# Designing an antibody Fv against a tetratricopeptide repeat protein

The target, a tetratricopeptide repeat-containing protein from Actinomycetes: MTETPEGPELRYDPHTLRETTTADAAPHVTRLQGEIRGADDETGELLARGDLVDLLRVTGALDEALDEANAAVDRAEIAGTAAQQHLARLRLARVQQWRGAFVESNPVYTELLAAASQFGPVVDAFTHQHAGENDFDQEHWDDAREHFARALAIRERLELDEAESSRTALRAVERRPREGS

The starting antibody Fv: VH: DVQLQESGPSLVKPSQTLSLTCSVTGDFMQLLKWSWIRKFPGNRLEYMGYVGKLGFASYNPSLKSRISITRDTSKNQYYLDLNSVTTEDTATYYCANYGKAYWGQGTLVTVSA VL: DIVLTQSPATLSVTPGNSVSLSCRASQSVGNKLHWYQQKSHESPRLLIKAATNLISGIPSRFSGSGSGTDFTLSINSVETEDFGMYFCQQSESEPFTFGGGTKLEIK

Predicted starting complex, target first:
Amino acid sequence: MTETPEGPELRYDPHTLRETTTADAAPHVTRLQGEIRGADDETGELLARGDLVDLLRVTGALDEALDEANAAVDRAEIAGTAAQQHLARLRLARVQQWRGAFVESNPVYTELLAAASQFGPVVDAFTHQHAGENDFDQEHWDDAREHFARALAIRERLELDEAESSRTALRAVERRPREGS
Amino acid sequence: DVQLQESGPSLVKPSQTLSLTCSVTGDFMQLLKWSWIRKFPGNRLEYMGYVGKLGFASYNPSLKSRISITRDTSKNQYYLDLNSVTTEDTATYYCANYGKAYWGQGTLVTVSA
Amino acid sequence: DIVLTQSPATLSVTPGNSVSLSCRASQSVGNKLHWYQQKSHESPRLLIKAATNLISGIPSRFSGSGSGTDFTLSINSVETEDFGMYFCQQSESEPFTFGGGTKLEIK
């Protein structure tokens, strides 16, 4: 119990709008794999799978992140609620976005945005934030601005910690000229 | 919405480890950062630290040699372990999200022989 | 650590009157100063974030002002449910710190 605390904090880069970390992924991958195996139910399993996808993505292991994201989508289709399926597909689209695979990510974001409000405001904000980041990576500034503003409005109303990420994203896109879509 | 509930012992002996659990309800638990705060007799509040989405933690330096904050995502639970307690660790312990808009009810922990 | 000094320690007020509570930081915290209310036997309640931003659901008689090192929480026309402890907290520099509190009590 006297061990050094686990790795450095995730940072949200205000210029790229991507999470960064200097942490060594290996011990966290092992821990999350154990949580997946030890989950008491499908909800716990899917949550731990989502964290594993996110960890692999933020540490740059994008091929592994893609494999795990596909597995999580498959698992959610078998055993997950509609909301869990939505979130698994959202994480897959984020991995494709970070890979620059917009032919793959764009149609998924279109479908997810159409469904986002069905699963409550937290999922709605999460979906819009990441759709905005997908648009930001493609220099679709007006679309990105709209998504970030919606995510921010929801997150501020609910007093969610992630409102700061939405503010940062909105500031980043506001430094860009206005354009048509 | 988000609801938080602290659980654990109300009495701990000096030199032992104080271990508390925060149980969180809500469909978005994994999207938030979660912290521990304590209130001493005399109304002094102390931020203890937090654990984030991927299990990365940050601690108040005054506690860094004694504290561990961890999570089990599959159980929607966050944990506080505080080692080598003394009577000066007697306080009401709260779990709260990082921005501290959502708080648990608090649990009084007394450190006494 | 950034020290937050709240004054006065106790403030007695007749309902209907207005009050101001002070929080002074030992170094600049920009606008990263937050205000909480805590009534007896309750958890703290966030009132104002980022010096001036009133939290949804908090009555409009509460307002915040200031930046840098000097901050004020104002309550216009105090009501009986407003009595209790008020704390400021900074989030500019870890470790985050709280002020010692101001007790608002009936005169």
């Amino acid at each position: 119990m006297t061990e050094t605390p686990e790795g450095p904090e995730l940072r949200y880069d205000p210029h790229t709008l991507r999470e960064t970390t200097t942490a060594d992924a290996a011990p966290h991958v092992t821990r999350l794999q154990g949580e997946i195996r030890g989950a008491d139910d499908e909800t716990g399993e899917l949550l731990a799978r989502g964290d594993l996808v996110d960890l692999l993505r933020v540490t740059g292991a994008l091929d592994e992140a893609l494999d795990e994201a596909n597995a999580a989508v498959d698992r959610a289709e078998i055993a997950g609620t509609a909301a869990q399926q939505h979130l698994a597909r959202l994480r897959l689209a984020r991995v494709q976005q970070w890979r620059g695979a917009f032919v793959e990510s764009n149609p998924v974001y279109t479908e997810l945005l159409a469904a986002a409000s069905q699963f409550g405001p937290v999922v709605d904000a999460f979906t819009h934030q990441h759709a905005g980041e997908n648009d930001f990576d493609q220099e679709h500034w007006d679309d990105a601005r709209e998504h970030f503003a919606r995510a921010l409005a929801i997150r501020e109303r609910l007093e969610l910690d992630e409102a700061e990420s939405s503010r940062t994203a909105l500031r980043a896109v506001e430094r860009r000229p206005r354009e048509g879509s | 919405d988000v609801q938080l509930q602290e659980s654990g012992p109300s009495l701990v002996k000096p030199s032992q480890t104080l271990s508390l659990t925060c149980s969180v309800t809500g469909d978005f638990m994994q999207l938030l950062k979660w912290s521990w705060i304590r209130k001493f007799p005399g109304n002094r509040l102390e931020y203890m630290g937090y654990v984030g989405k991927l299990g990365f933690a940050s601690y108040n330096p005054s506690l860094k040699s004694r504290i561990s904050i961890t999570r089990d995502t599959s159980k929607n639970q966050y944990y506080l372990d505080l080692n080598s307690v003394t009577t000066e660790d007697t306080a009401t312990y709260y779990c709260a999200n990082y921005g501290k808009a959502y708080w648990g009810q608090g649990t009084l922990v007394t450190v006494s022989a | 650590d950034i020290v937050l000094t709240q004054s006065p320690a106790t403030l007695s007020v007749t309902p209907g009157n207005s009050v101001s509570l002070s929080c002074r930081a030992s170094q600049s915290v920009g606008n990263k100063l937050h205000w909480y209310q805590q009534k007896s036997h309750e958890s703290p309640r966030l009132l104002i974030k980022a010096a001036t931003n009133l939290i949804s659901g908090i009555p409009s008689r509460f307002s915040g002002s200031g930046s840098g090192t000097d901050f004020t929480l104002s309550i216009n026309s105090v009501e009986t449910e407003d009595f209790g402890m008020y704390f400021c907290q900074q989030s500019e520099s870890e470790p985050f710190t709280f002020g010692g509190g101001t007790k608002l009590e009936i005169k």

H: and L: mark the binder's heavy and light chains, each numbered sequentially; unprefixed residues are the target's. All structures here are modeled, so every binding effect is a prediction, not a measurement.

The site combines helices with two acidic stretches, around E9 and D161. Initially, CDR-H2 lies against P8, L10 and the helix bearing D51. CDR-H1 reaches L47, V122 and F126, while CDR-H3 and the light chain meet L158, E159 and D161.

## The heavy-chain loops

Problem: In what direction, if any, would H:Q30Y/H:F56Y move predicted binding?

Solution: Upward, and this variant becomes the baseline. H:Y30 stays against L47 but lacks the glutamine's hydrogen bond to D51. In CDR-H2, H:Y56 leaves L10, T21, A23 and H28 to lie along G7, P8 and E9. The binder shifts, bringing H:L54 onto P8 and breaking the H:K53 salt bridge to D54. The new seating may matter more than either side chain.

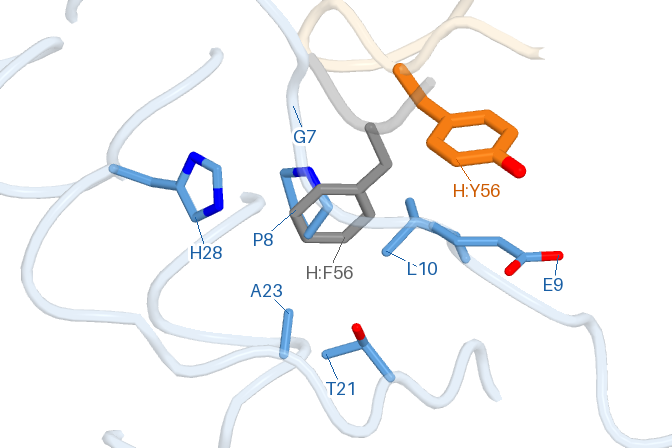
H:F56Y near G7, P8, E9 and L10, with the old side chain gray, the new one orange and target residues blue. The close-ups each come from a single predicted structure, whose polar contacts are dashed; the discussion ignores those that don't recur across predictions.

Problem: What would you expect H:G55N/H:G99S to do to binding strength?

Solution: Probably strengthen it, so both changes carry forward. H:N55 keeps the backbone hydrogen bond to G7 and adds packing against T4. In CDR-H3, H:S99 trades glycine's backbone bond to D161 for a hydrogen bond to the E159 backbone, and H:Y102 settles against L158. Replacing flexible glycines may steady both loops.

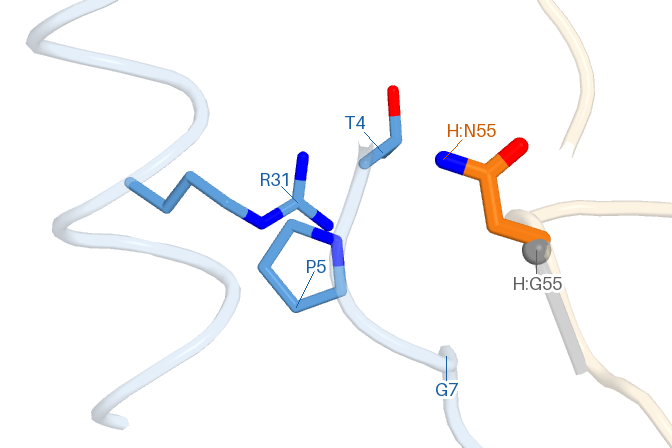
H:G55N with target residues T4, P5, G7 and R31.

Problem: Is H:A57S/L:F96R worth making?

Solution: Probably not; binding is predicted to fall, and the baseline stands. H:A57 rests against E6, which the more polar serine only grazes. Light-chain position 96 has no lasting target contact either way, so any effect of burying or exposing a new charge there is presumably indirect.

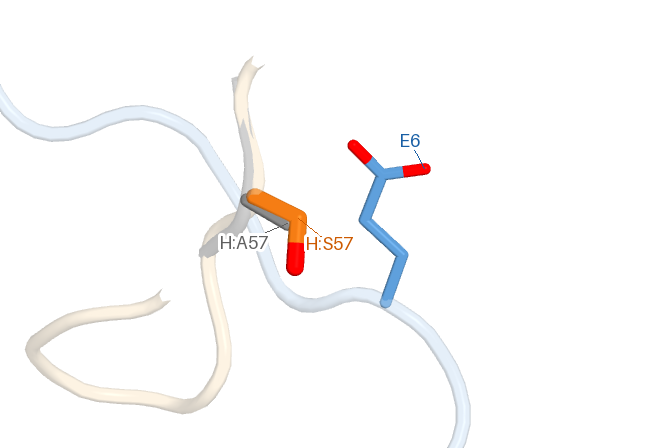
H:A57S beside target residue E6.

Problem: Does predicted binding survive H:Y30S/H:Y56F/H:K100L intact?

Solution: Yes, and it improves, giving a new baseline. Small H:S30 nearly lets go of L47. H:F56 covers G7, P8 and E9 just as tyrosine did, so that contact needs no hydroxyl. Neither lysine nor leucine at H:100 holds onto the target. The contacts leave this gain unexplained.

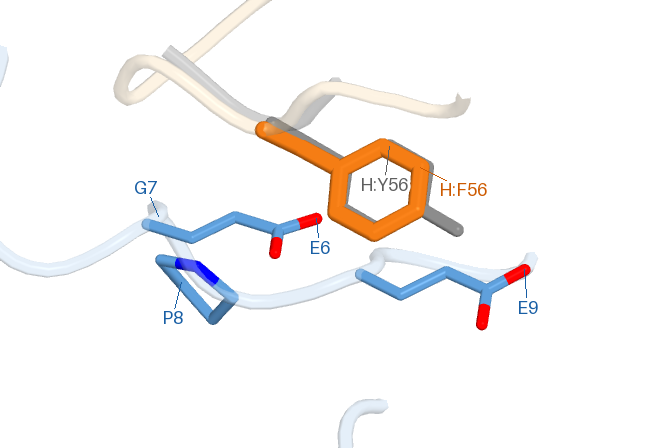
H:Y56F with target residues E6, G7, P8 and E9.

## The E156–D161 stretch and the F126 patch

Problem: Which way, if any, would H:K33Y/L:K49H move predicted binding?

Solution: Sharply downward, so we keep the baseline. There, H:K33 forms a salt bridge with D161, while framework residue L:K49 forms one with E159 and hydrogen-bonds to the E156 backbone. Neither replacement maintains a contact, and the binder docks differently. Tyrosine and a mostly neutral histidine likely cannot stand in for positive charges against this acidic stretch.

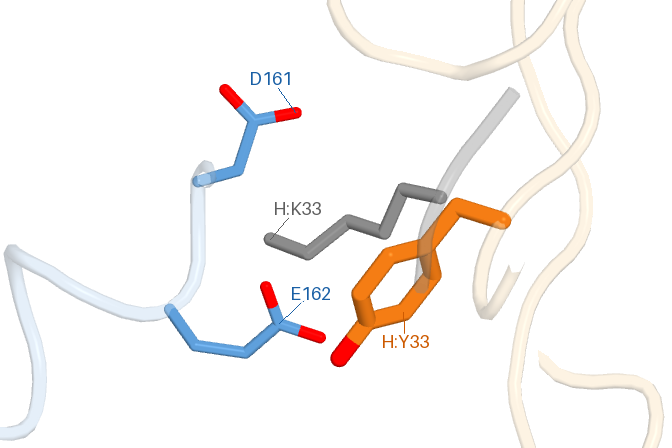
H:K33Y with target residues D161 and E162.

Problem: What do you expect from H:F28Y/H:Y102R/L:I55W?

Solution: Probably much weaker binding, and the variant is dropped. H:Y28 packs against L87, V122 and V123, where phenylalanine had no stable contact. L:W55 presses on E159, which isoleucine only brushed, and H:R102 forms a salt bridge with it. However, H:Y102's packing and backbone hydrogen bond at L158 disappear, as does the bond from L:K49 to E156. These losses may outweigh the additions.

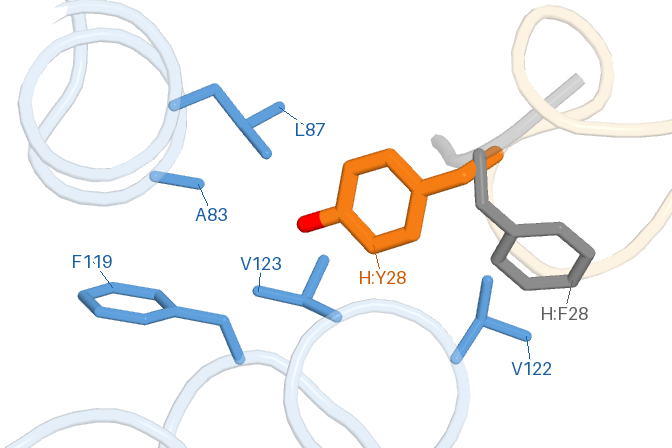
H:F28Y with target residues A83, L87, F119, V122 and V123.

Problem: Would H:L31F/H:Y98I pay off?

Solution: Probably not; a large drop in binding is predicted, and the baseline stays. H:F31 keeps leucine's contact with F126 and also reaches L87. H:I98 packs against D161, as tyrosine did. The contacts do not explain the drop, though a bulkier ring or a beta-branched side chain could strain its loop.

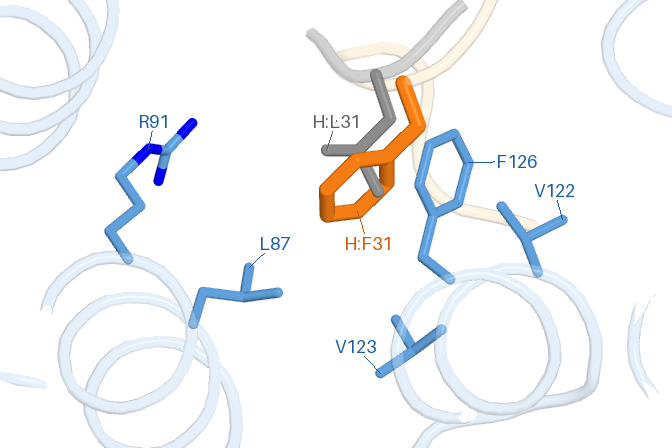
H:L31F with target residues L87, R91, V122, V123 and F126.

## CDR-H1, CDR-H2 and their neighbors

Problem: Does binding come through H:S30F/H:K33L/H:L54F intact?

Solution: No, it is predicted to weaken, and we retain the baseline. H:F30 finds L87 and V123, while H:L33 touches P5 and gives up the D161 salt bridge. H:L54 had nestled among P8, L10, D51 and L55; phenylalanine loses P8 but adds D54 and backbone hydrogen bonds involving H28 and R31. The binder moves, losing H:L31 against F126 and the H:N55 bond to G7. New hydrophobic contacts apparently fail to repay the lost ones.

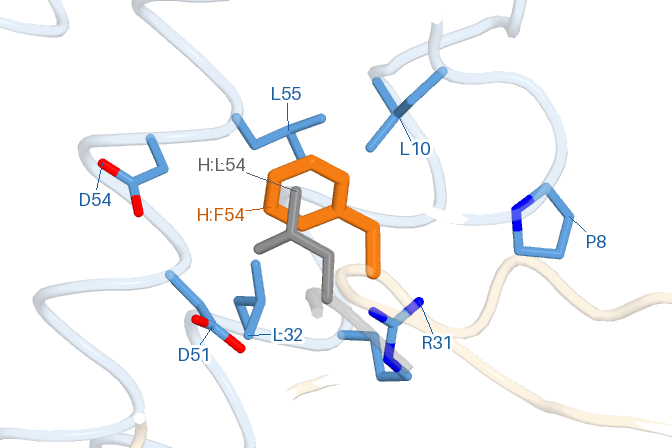
H:L54F among target residues P8, L10, R31, D51, D54 and L55.

Problem: In what direction, if any, would H:L32F/H:L54F move predicted binding?

Solution: Steeply downward, leaving the baseline in place. H:F32 meets E162 instead of hydrophobic L160. H:F54 again exchanges P8 for D54 and gains a backbone bond with R31. The binder shifts, and H:K53 pairs with D54 but nears positively charged R91, while H:K33 loses D161. Both H:F54 variants move, suggesting that the ring fits the baseline arrangement poorly, though it is never tested alone.

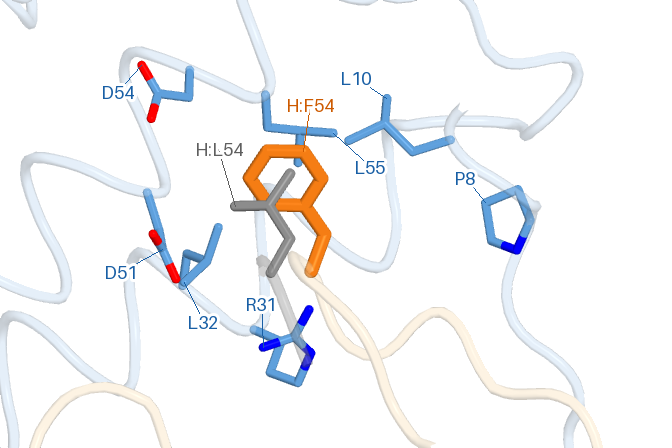
H:L54F with target residues P8, L10, R31, D51, D54 and L55.

Problem: What would you expect H:F28Y/H:Y102L to do to binding?

Solution: Probably weaken it greatly, so neither change is kept. H:Y28 gains a contact with V122, but H:L102 loses both the packing and the hydrogen bond at L158. Like arginine earlier, leucine does not reproduce tyrosine's contacts. That points toward H:102, but both variants also carry H:F28Y, so the blame cannot be separated.

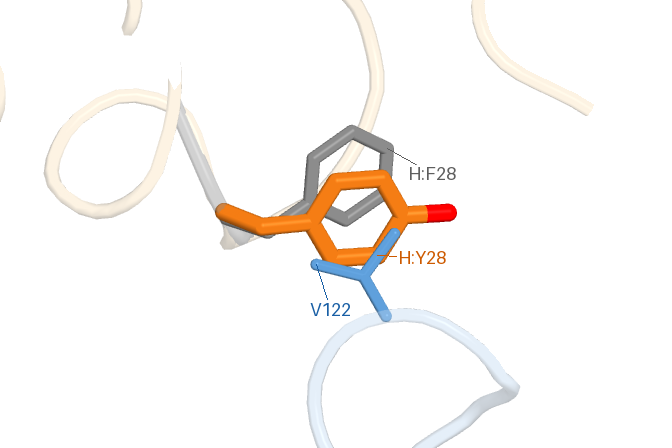
H:F28Y beside target residue V122.

Problem: Is H:S30N/L:I55M worth adopting?

Solution: Probably not; binding is predicted to decline, and the baseline holds. H:N30 hydrogen-bonds to D51, where serine merely skimmed L47, and L:M55 packs more closely on E159. Meanwhile L:K49 loses its E159 packing and E156 hydrogen bond. Both larger residues tried at L:55 coincide with loss of that bond, so they may crowd the lysine.

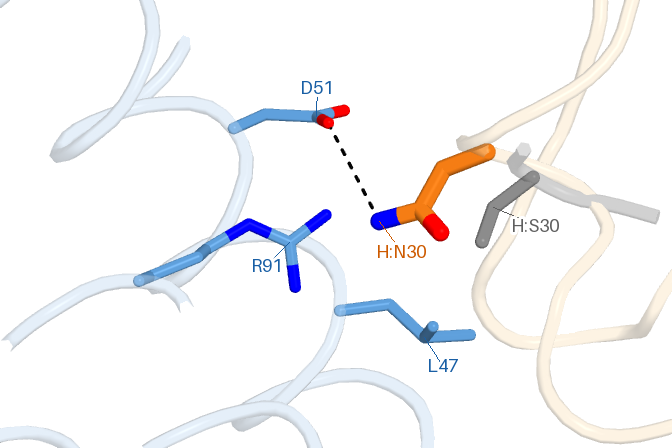
H:S30N with target residues L47, D51 and R91.

Problem: Does binding survive H:L32D/H:L54R intact?

Solution: No, it is predicted to weaken severely, and the variant is set aside. The model cannot place the binder reliably, so we have no new contacts to read. The leucines had covered L160 and the P8/L10/L55 patch. Charges plausibly suit these greasy surfaces poorly, even with acidic D51 nearby for arginine.

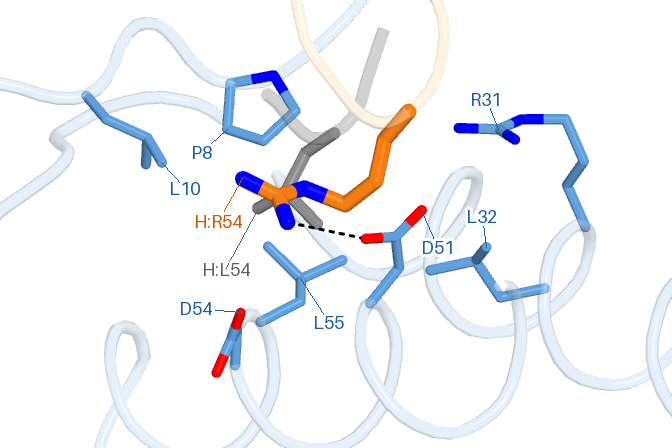
H:L54R with target residues P8, L10, R31, D51, D54 and L55.

## CDR-H2 and CDR-H3

Problem: Which way, if any, would H:S58N/H:Y98L move predicted binding?

Solution: Far downward, so the baseline remains. H:N58 hydrogen-bonds to E9, where serine had no stable partner, and H:L98 still touches D161. But the binder slides, separating H:L32 from L160, H:L54 from P8 and H:N55 from G7. Both aliphatic replacements for H:Y98 belong to poor variants, hinting that its ring matters, although each has a companion change.

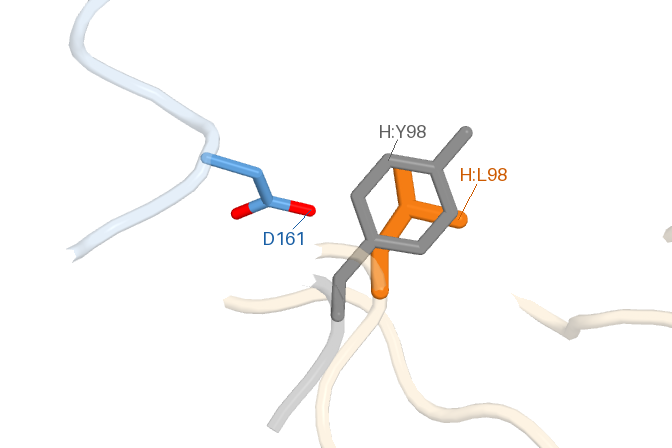
H:Y98L beside target residue D161.

Problem: What would you expect H:N55G/H:S99G to do to binding strength?

Solution: Probably weaken it greatly, and we keep the baseline. H:G55 loses the G7 bond, while H:G99 returns from E159 to a backbone bond with D161. The binder shifts, shedding packing on L160, P8 and G7. This reversal supports the earlier gain from asparagine and serine as a pair, without telling us which matters more.

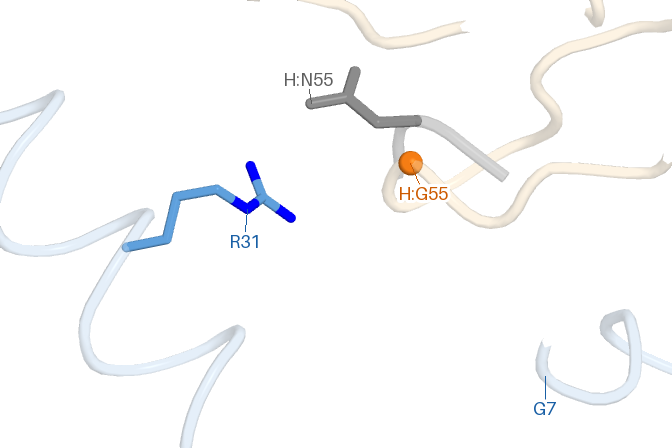
H:N55G with target residues G7 and R31.

## What the target wants

The best design comes from the fourth variant and carries H:Q30S/H:G55N/H:G99S/H:K100L relative to the start. It is predicted to bind far better, with a confidently modeled interface.

Its sequences: VH: DVQLQESGPSLVKPSQTLSLTCSVTGDFMSLLKWSWIRKFPGNRLEYMGYVGKLNFASYNPSLKSRISITRDTSKNQYYLDLNSVTTEDTATYYCANYSLAYWGQGTLVTVSA VL: DIVLTQSPATLSVTPGNSVSLSCRASQSVGNKLHWYQQKSHESPRLLIKAATNLISGIPSRFSGSGSGTDFTLSINSVETEDFGMYFCQQSESEPFTFGGGTKLEIK

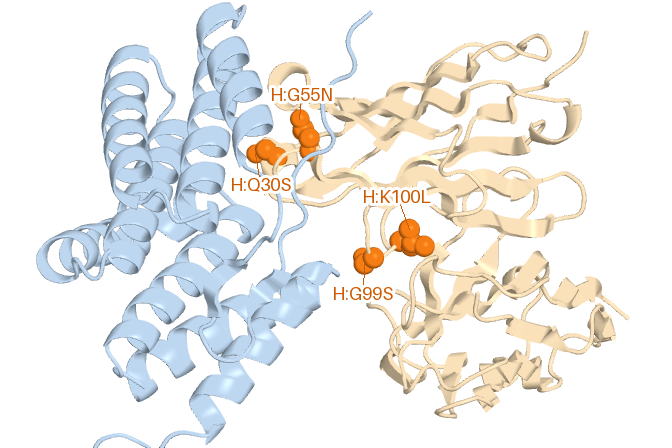
The final complex, with the target pale blue, the binder pale orange and side chains that differ from the start as orange spheres.

Because the changes came in groups, individual preferences are inferences. The predictions favor positive charges facing acidic residues: H:K33 at D161, L:K49 at E159 and the unvaried H:R71 at D51. They favor leucines for hydrophobic packing, with H:L31 on F126, H:L32 on L160 and H:L54 among P8, L10 and L55.

They also favor aromatic rings at H:56 along G7–E9, H:98 against D161 and H:102 against L158. Small polar H:N55 and H:S99 hydrogen-bond to the target backbone at G7 and E159, while serine suffices at H:30.

The predictions argue against restoring both glycines, removing the two lysine charges, putting rings or charges in place of those leucines, and enlarging L:I55. On this target, extra contacts repeatedly fail to compensate for disturbing the hold on G7–P8 and E156–D161.